Swapping side chains on a minibinder for a GYD domain protein

The target is a bacterial GYD domain-containing protein.

Target sequence: MRMMLRVSIPAEEGNKAIKDGSMGKIIEQTLSDLKPEAAYFTADGGWRTAYLFLEVKDSSDMPYVAERFFFAFNATVELIPVMNVDELQKGLPRAMAALAG

Starting minibinder: MKLVNVKGLSEEELDRFVSVIESFYGGNPDLEVTLENLSDDYIALYIYNPRTLRFKAKRISREKIRKMKRPEDIERFLREIESR

A model of the two together, with the target as the first chain:
């Protein structure tokens, strides 16, 4: 299942991780381990926020994905299913056919 | 609600915390809410909807749980999680 991983890092924890040099290490390790198809970093509502797009094959893997960010940043972690354009085009006709039946 | 190896809190502290969490999320029967022992200092809170596959996770220290003696303190914590 294609998922959006949203990691919200409190300002104090983010600033500490930049100051002690651990932010870059943790980002590099995360990208290596999770191999997302895309990763974006921004400030969202004044919080350092990462958006990673990756496959999660089994819901039992979701706590494992989240735990790395608890130890690193005391982050709030969210995973939401998402679709690319191709997936949306495949899913939408089937959903409309089911509703019409 | 599921508790996985949760320890280090008194019965009163745990009942208060759990009761508010169940009330807060009780409007959606699809949600699977879990508290799990993460470390000596921290508990993990997982909120999972198996119908939508939405998953949200946050850790909280036992010390912070003990300090949240009023239901509204716990509700504020939960609202902060949901707003992020």
């Amino acid at each position: 299942m294609r998922m959006m991983l949203r990691v919200s890092i409190p300002a104090e924890e983010g600033n500490k991780a930049i100051k002690d040099g651990s932010m870059g290490k943790i980002i590099e390790q995360t990208l290596s381990d999770l191999k997302p198809e895309a990763a974006y970093f921004t400030a969202d509502g004044g919080w350092r926020t990462a958006y990673l797009f990756l496959e999660v094959k089994d819901s039992s893997d979701m706590p494992y994905v989240a735990e790395r960010f608890f130890f690193a940043f005391n982050a709030t972690v969210e995973l939401i299913p998402v679709m690319n354009v191709d997936e949306l085009q495949k899913g939408l006709p089937r959903a409309m056919a089911a509703l019409a039946g | 609600m599921k508790l996985v190896n949760v320890k280090g809190l008194s019965e009163e502290e745990l009942d208060r915390f759990v009761s508010v969490i169940e009330s807060f999320y009780g409007g959606n029967p699809d949600l699977e809410v879990t508290l799990e022992n993460l470390s000596d200092d921290y508990i993990a809170l997982y909120i999972y909807n198996p119908r939508t596959l939405r998953f949200k996770a946050k850790r909280i220290s036992r010390e912070k749980i003990r300090k949240m003696k009023r239901p509204e303190d716990i509700e504020r914590f939960l609202r902060e999680i949901e707003s992020r």

Every structure described here, and every gain, loss or tie in binding, was computed rather than measured.

The first variant made four swaps in the binder: Y48→Q, R54→H, F55→Y and A57→F. Y48 had rested on target S59 and M62, and R54 had formed a salt bridge with target E78. F55 and A57 had lain against target M62 and F70 respectively, with backbone hydrogen bonds to target L79 and V77. This binder was predicted to bind far more weakly than the start and was dropped. It could not be placed reliably on the target, so no single swap could be blamed.

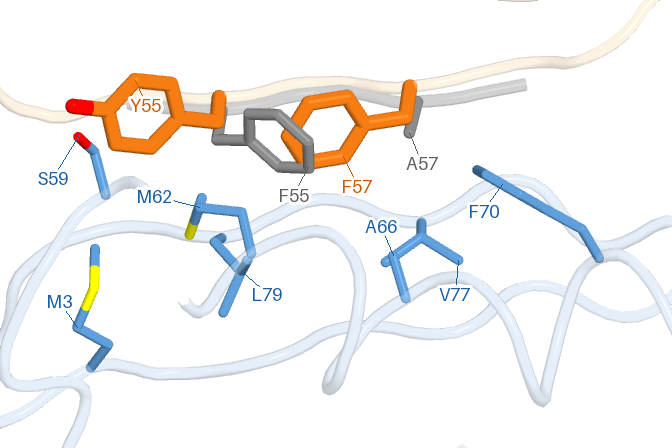
Binder swaps F55→Y and A57→F near target M62, F70, V77 and L79, with old side chains in gray, new ones in orange and target residues in blue. In every panel, a dashed line is a polar contact in that particular model; only those that persist from model to model count as bonds in the text.

Next came F55→L alone, in the binder's fourth strand, replacing a ring that touched target M62, P63 and L79. If tested, it would be expected to come out level with the start, so F55 stayed. Leucine lost target P63 but kept the other contacts and the backbone bond, apparently enough for this hydrophobic patch.

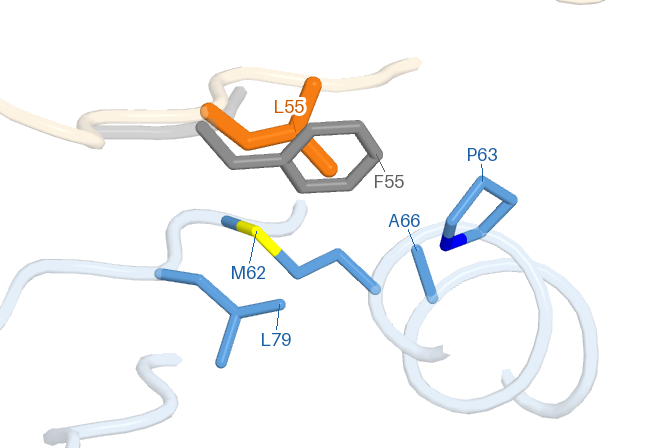
Binder swap F55→L beside target M62, P63, A66 and L79.

Along the same strand, A57→G removed a methyl group that sat against target F70. Predicted affinity moved upward, making this the best design so far. Glycine kept only the backbone hydrogen bond to target V77. Having no side chain may have let the binder's strand settle more comfortably against the target's.

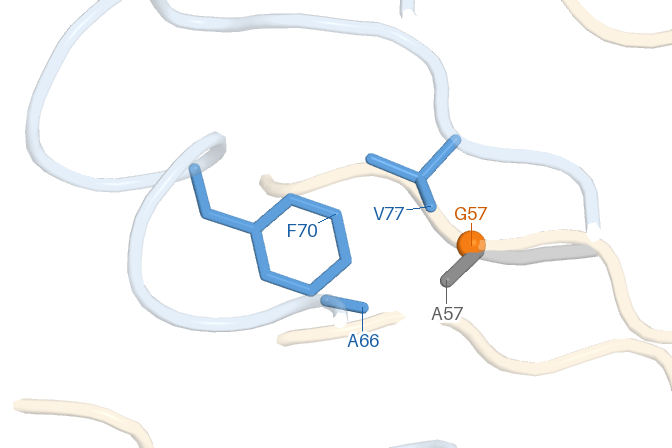
Binder swap A57→G beside target A66, F70 and V77.

R84→H changed the binder's last residue, which touched target S8, W47 and T76 and bonded through its backbone to target R6. Following the swap, the modelled complex showed essentially unchanged binding, and arginine stayed. Histidine held on to target R6 and W47 only, suggesting that the other contacts added little.

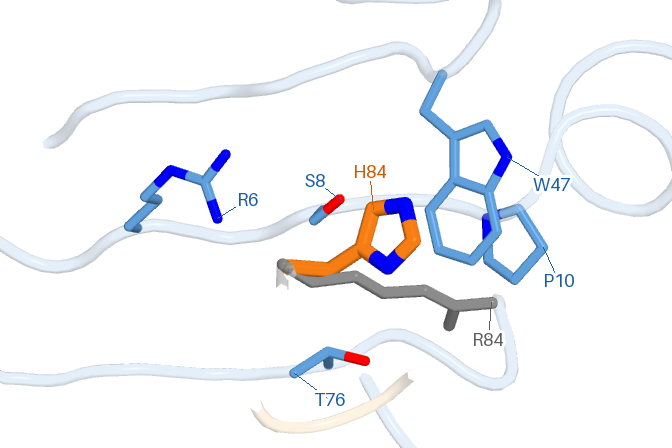
Binder swap R84→H among target R6, S8, W47 and T76.

Another variant combined L53→M, R59→I and E75→L. L53 had touched target P81, R59 had hydrogen-bonded to target N74 and the backbone of target F70, and E75, in the binder's third helix, had no lasting contact. This binder was predicted to bind about as strongly as the best design so far and was set aside. M53 added target M1, while I59 kept target F70 but lost the hydrogen bonds. Gains and losses may have cancelled.

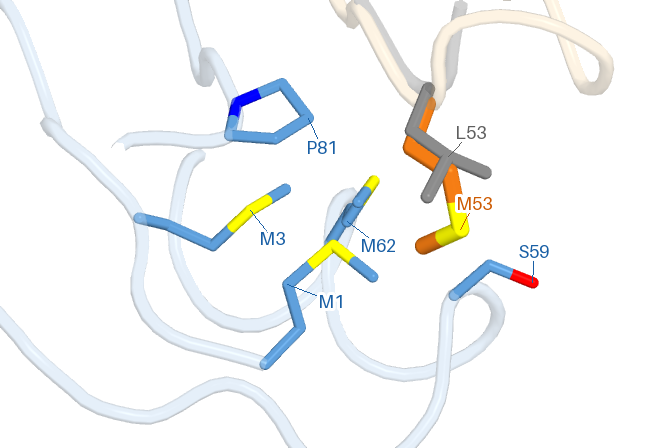
Binder swap L53→M near target M1, M3 and P81.

K58→E reversed the charge of a fourth-strand lysine that hydrogen-bonded to the backbone and side chain of target N74 and leaned on target T76. In a test, it would be expected to fall far behind the best design so far, and it was discarded. Glutamate made a hydrogen bond to target T76 but let go of N74, probably because a carboxylate cannot donate hydrogen bonds as lysine does.

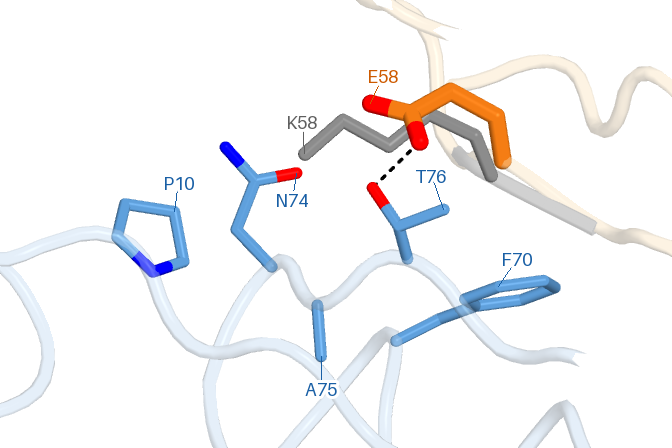
Binder swap K58→E beside target N74, A75 and T76.

F55→L then returned, this time alongside binder G57, with the original ring touching target M62, P63, A66 and L79. Computed affinity hardly moved, and phenylalanine remained. Leucine again held target M62 and L79, which hinted that reaching P63 and A66 was optional for this side chain.

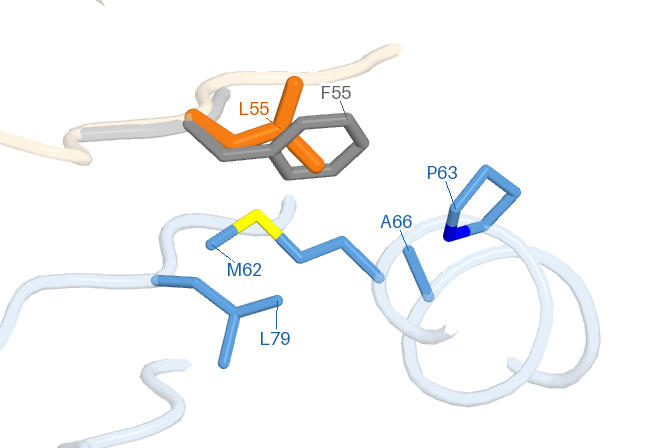
Binder swap F55→L with target M62, P63, A66 and L79.

K58→D put a short acidic side chain in place of the lysine bonded to target N74. The modelled complex showed severely impaired binding, so lysine stayed. Like glutamate, aspartate bonded to target T76 and lost N74. Two acids of different lengths faring alike pointed to the charge or the missing donor as the likely cause.

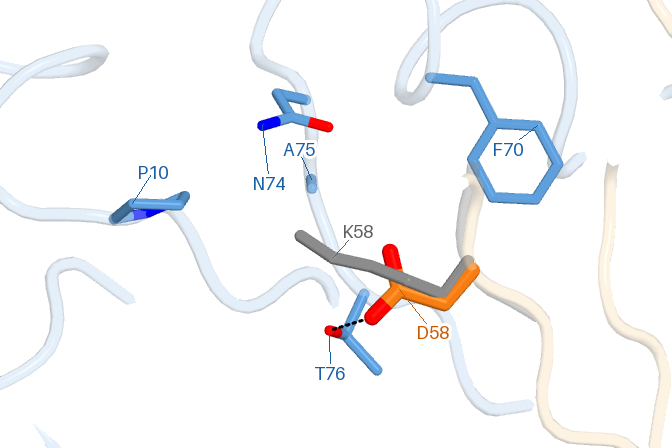
Binder swap K58→D beside target N74, A75 and T76.

R59→M replaced the neighboring arginine, which lay against target F70 and N74 and hydrogen-bonded to both. This binder was predicted to bind more strongly and became the best design so far. Methionine gave up those bonds and nestled against target F70 and F71. Its flexible, nonpolar chain plausibly suited the two rings better than the earlier isoleucine, which had reached only one.

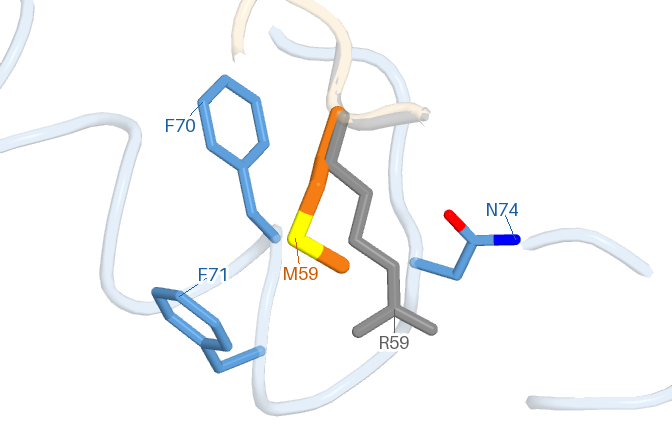
Binder swap R59→M beside target F70, F71 and N74.

In the binder's third strand, Y48→F took the hydroxyl off a ring resting on target S59 and M62. If tested, it would be expected to tie with the best design so far, and it was not kept. Phenylalanine touched the same two residues, so the hydroxyl seemed dispensable.

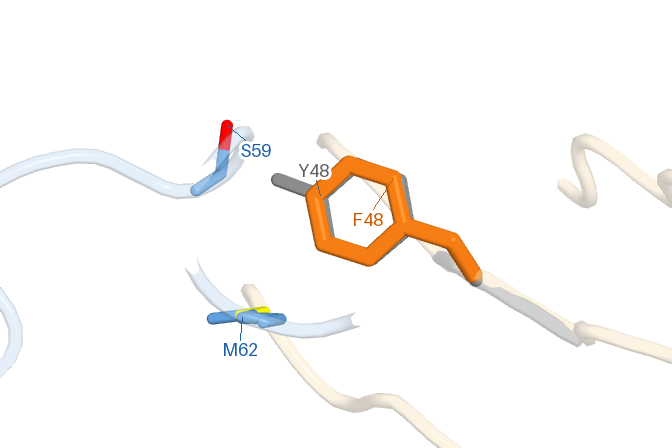
Binder swap Y48→F against target S59 and M62.

Y48→W offered target S59 and M62 a larger ring in place of the same tyrosine. Predicted affinity held steady, and tyrosine stayed. Tryptophan kept both contacts, and binder L53 picked up target M1. The site appeared to accept any of these three rings without rewarding extra size.

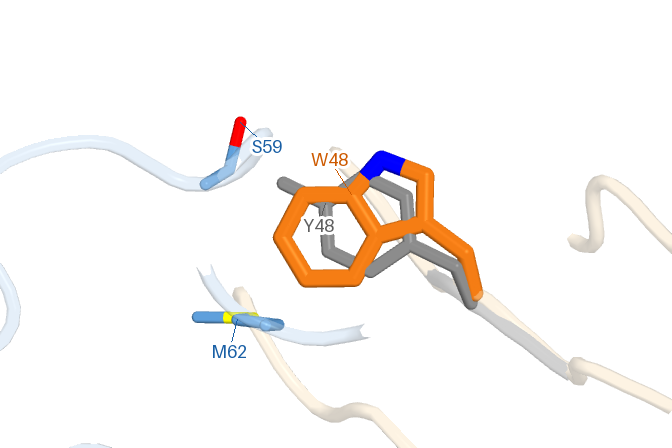
Binder swap Y48→W against target S59 and M62.

E11→P altered a residue in the binder's first helix that had no regular contact with the target. Following the swap, computed binding was about the same, and the variant was left behind. Proline made no lasting contact either, the likely reason it mattered so little.

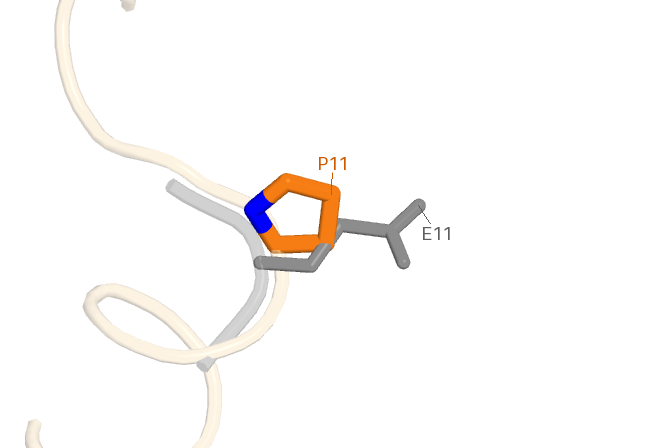
Binder swap E11→P, with no target residue near enough to be drawn.

A44→I, F55→W, G57→Q and M59→W enlarged four binder side chains at once. A44 had grazed target F70, F55 had covered the patch around target M62, G57 had paired with target V77, and M59 had touched target F70 and F71. This binder was predicted to bind far more weakly than the best design so far and was dropped. No dependable bound arrangement emerged. Crowding was a plausible cause, but there were no contacts to confirm it.

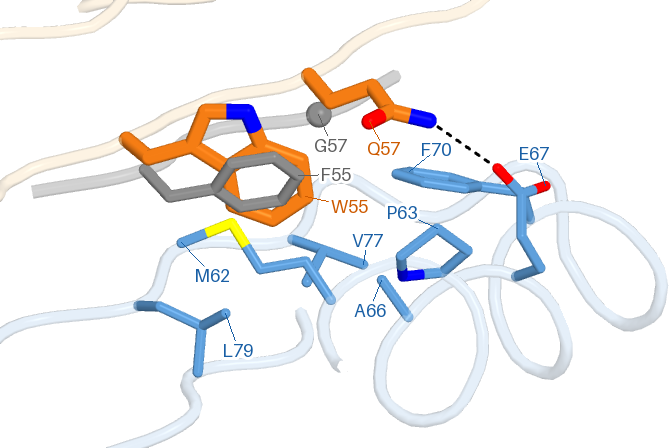
Binder swaps F55→W and G57→Q near target M62, A66, F70, V77 and L79.

The next variant carried Y46→H, L53→I, R54→F and K56→R. Y46 had lain on target P63 and F70, L53 on target P81 and R54 on target I80, while K56 formed a salt bridge with target E78. If tested, it would be expected to trail the best design so far by a wide margin, and it was discarded. H46 lost target P63 but bonded to target E67, I53 and F54 added contacts, and R56 kept the bridge. Binder L38 and F55 also slipped off target E67 and P63 respectively. Looser packing on the target helix may have been responsible, though no swap was isolated.

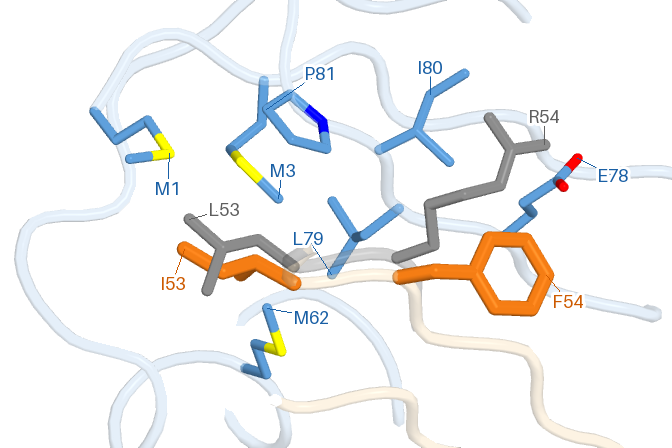
Binder swaps L53→I and R54→F near target M1, E78, I80 and P81.

L53→F put a ring where leucine had touched target P81. Under this swap, modelled affinity stayed roughly where it was, and leucine was retained. Phenylalanine also reached target M1, while binder R84 came close to the similarly charged target R6. Any benefit from the added packing was presumably small or offset.

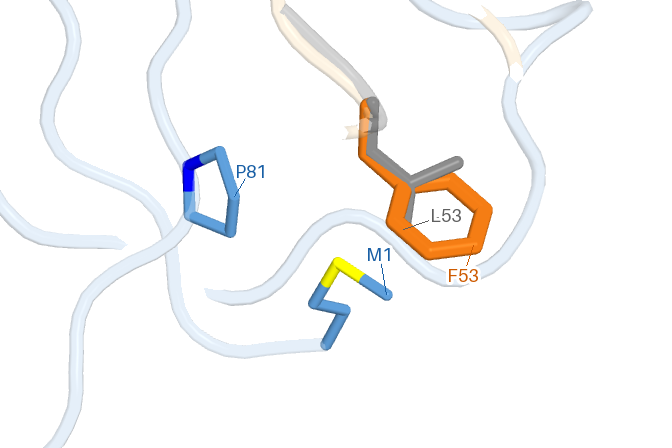
Binder swap L53→F beside target M1 and P81.

R54→K exchanged one positive side chain for another where the binder leaned on target I80. The complex showed no real change in predicted binding, so arginine stayed. Lysine made the same contact, probably because both residues have a long hydrocarbon stem to lay against isoleucine.

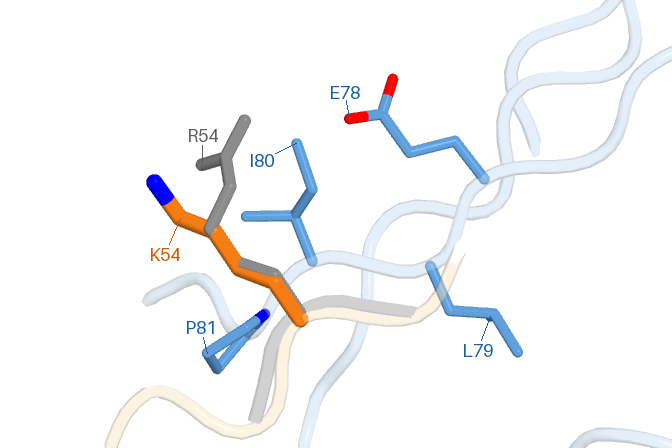
Binder swap R54→K near target E78 and I80.

S39→D, L53→M and R84→H came together. S39, in the binder's second strand, had no stable contact, L53 touched target P81, and R84 met target R6, S8, W47 and T76. This binder was predicted to bind more strongly than the best design so far, and all three swaps were carried forward. D39 reached target F71, M53 added target M1, and H84 made backbone hydrogen bonds to target R6 and S8. Binder E80 also joined H84 on target W47. The swaps at 53 and 84 had appeared in earlier ties, but in different sequences, so D39 could not be given sole credit.

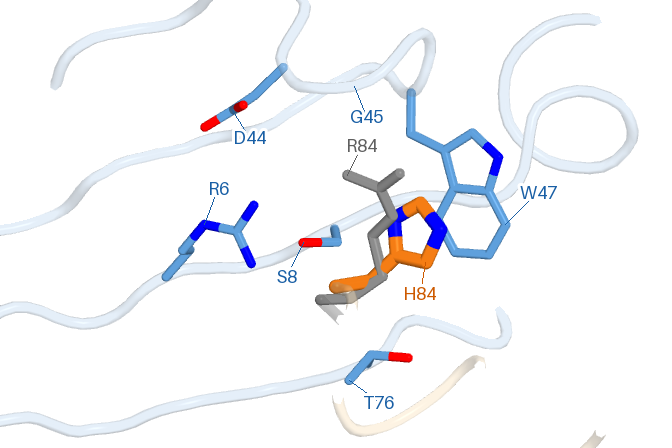
Binder swap R84→H near target R6, S8, G45 and W47.

F24→R, E36→K, Y42→H and I81→M formed another variant. E36, in the second strand, had sat near the equally negative target E67. Y42 and I81 had only brushed target F71 and T76 respectively, and F24 had no steady partner. If tested, this variant would be expected to come out ahead of the best design so far, and it was kept. K36 formed a salt bridge with target E67, the other three gained no contacts, and binder K58 lost its bond to the side chain of target N74. Turning repulsion into attraction was the likeliest explanation, although E36→K was never tried alone.

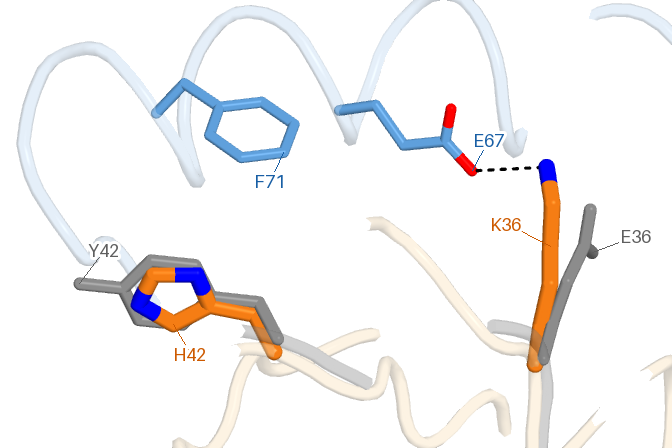
Binder swaps E36→K and Y42→H beside target E67 and F71.

That variant was the best overall, with far better predicted binding than the start and a confidently modelled interface. It carried F24→R, E36→K, S39→D, Y42→H, L53→M, A57→G, R59→M, I81→M and R84→H.

Final minibinder: MKLVNVKGLSEEELDRFVSVIESRYGGNPDLEVTLKNLDDDHIALYIYNPRTMRFKGKMISREKIRKMKRPEDIERFLREMESH

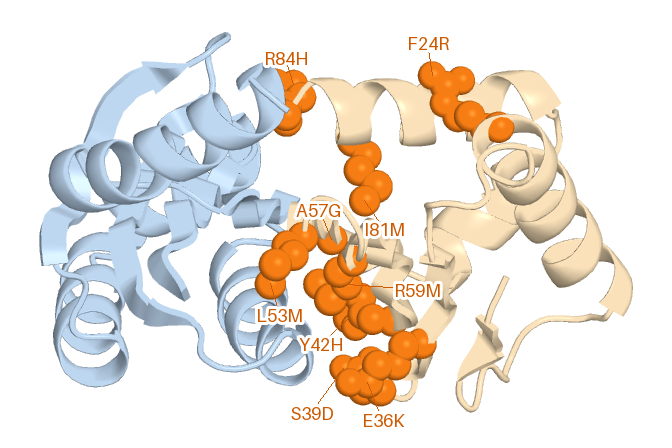
The whole final complex, with the target in pale blue, the binder in pale orange and side chains that differ from the start as orange spheres.

For this target, the predictions favored a binder strand paired backbone to backbone with target V77 and L79, through binder positions 57 and 55. Along that strand they favored glycine at 57, phenylalanine or leucine at 55, lysine at 58 to reach the backbone of target N74, and methionine at 59 to cover target F70 and F71. Positive side chains at binder 54 and 56 complemented target E78.

Around the strand, the best model placed binder L38 and Y46 on the target helix and a lysine at 36 opposite target E67. Binder position 48 accepted any of three aromatic rings against target S59 and M62, position 53 took several nonpolar side chains against target P81, and position 84 took arginine or histidine beside target W47. The predictions argued most clearly against an acid at binder 58. They also disfavored the combinations that put a bulky residue at 57 or replaced R54 with a ring, though those swaps were never examined separately.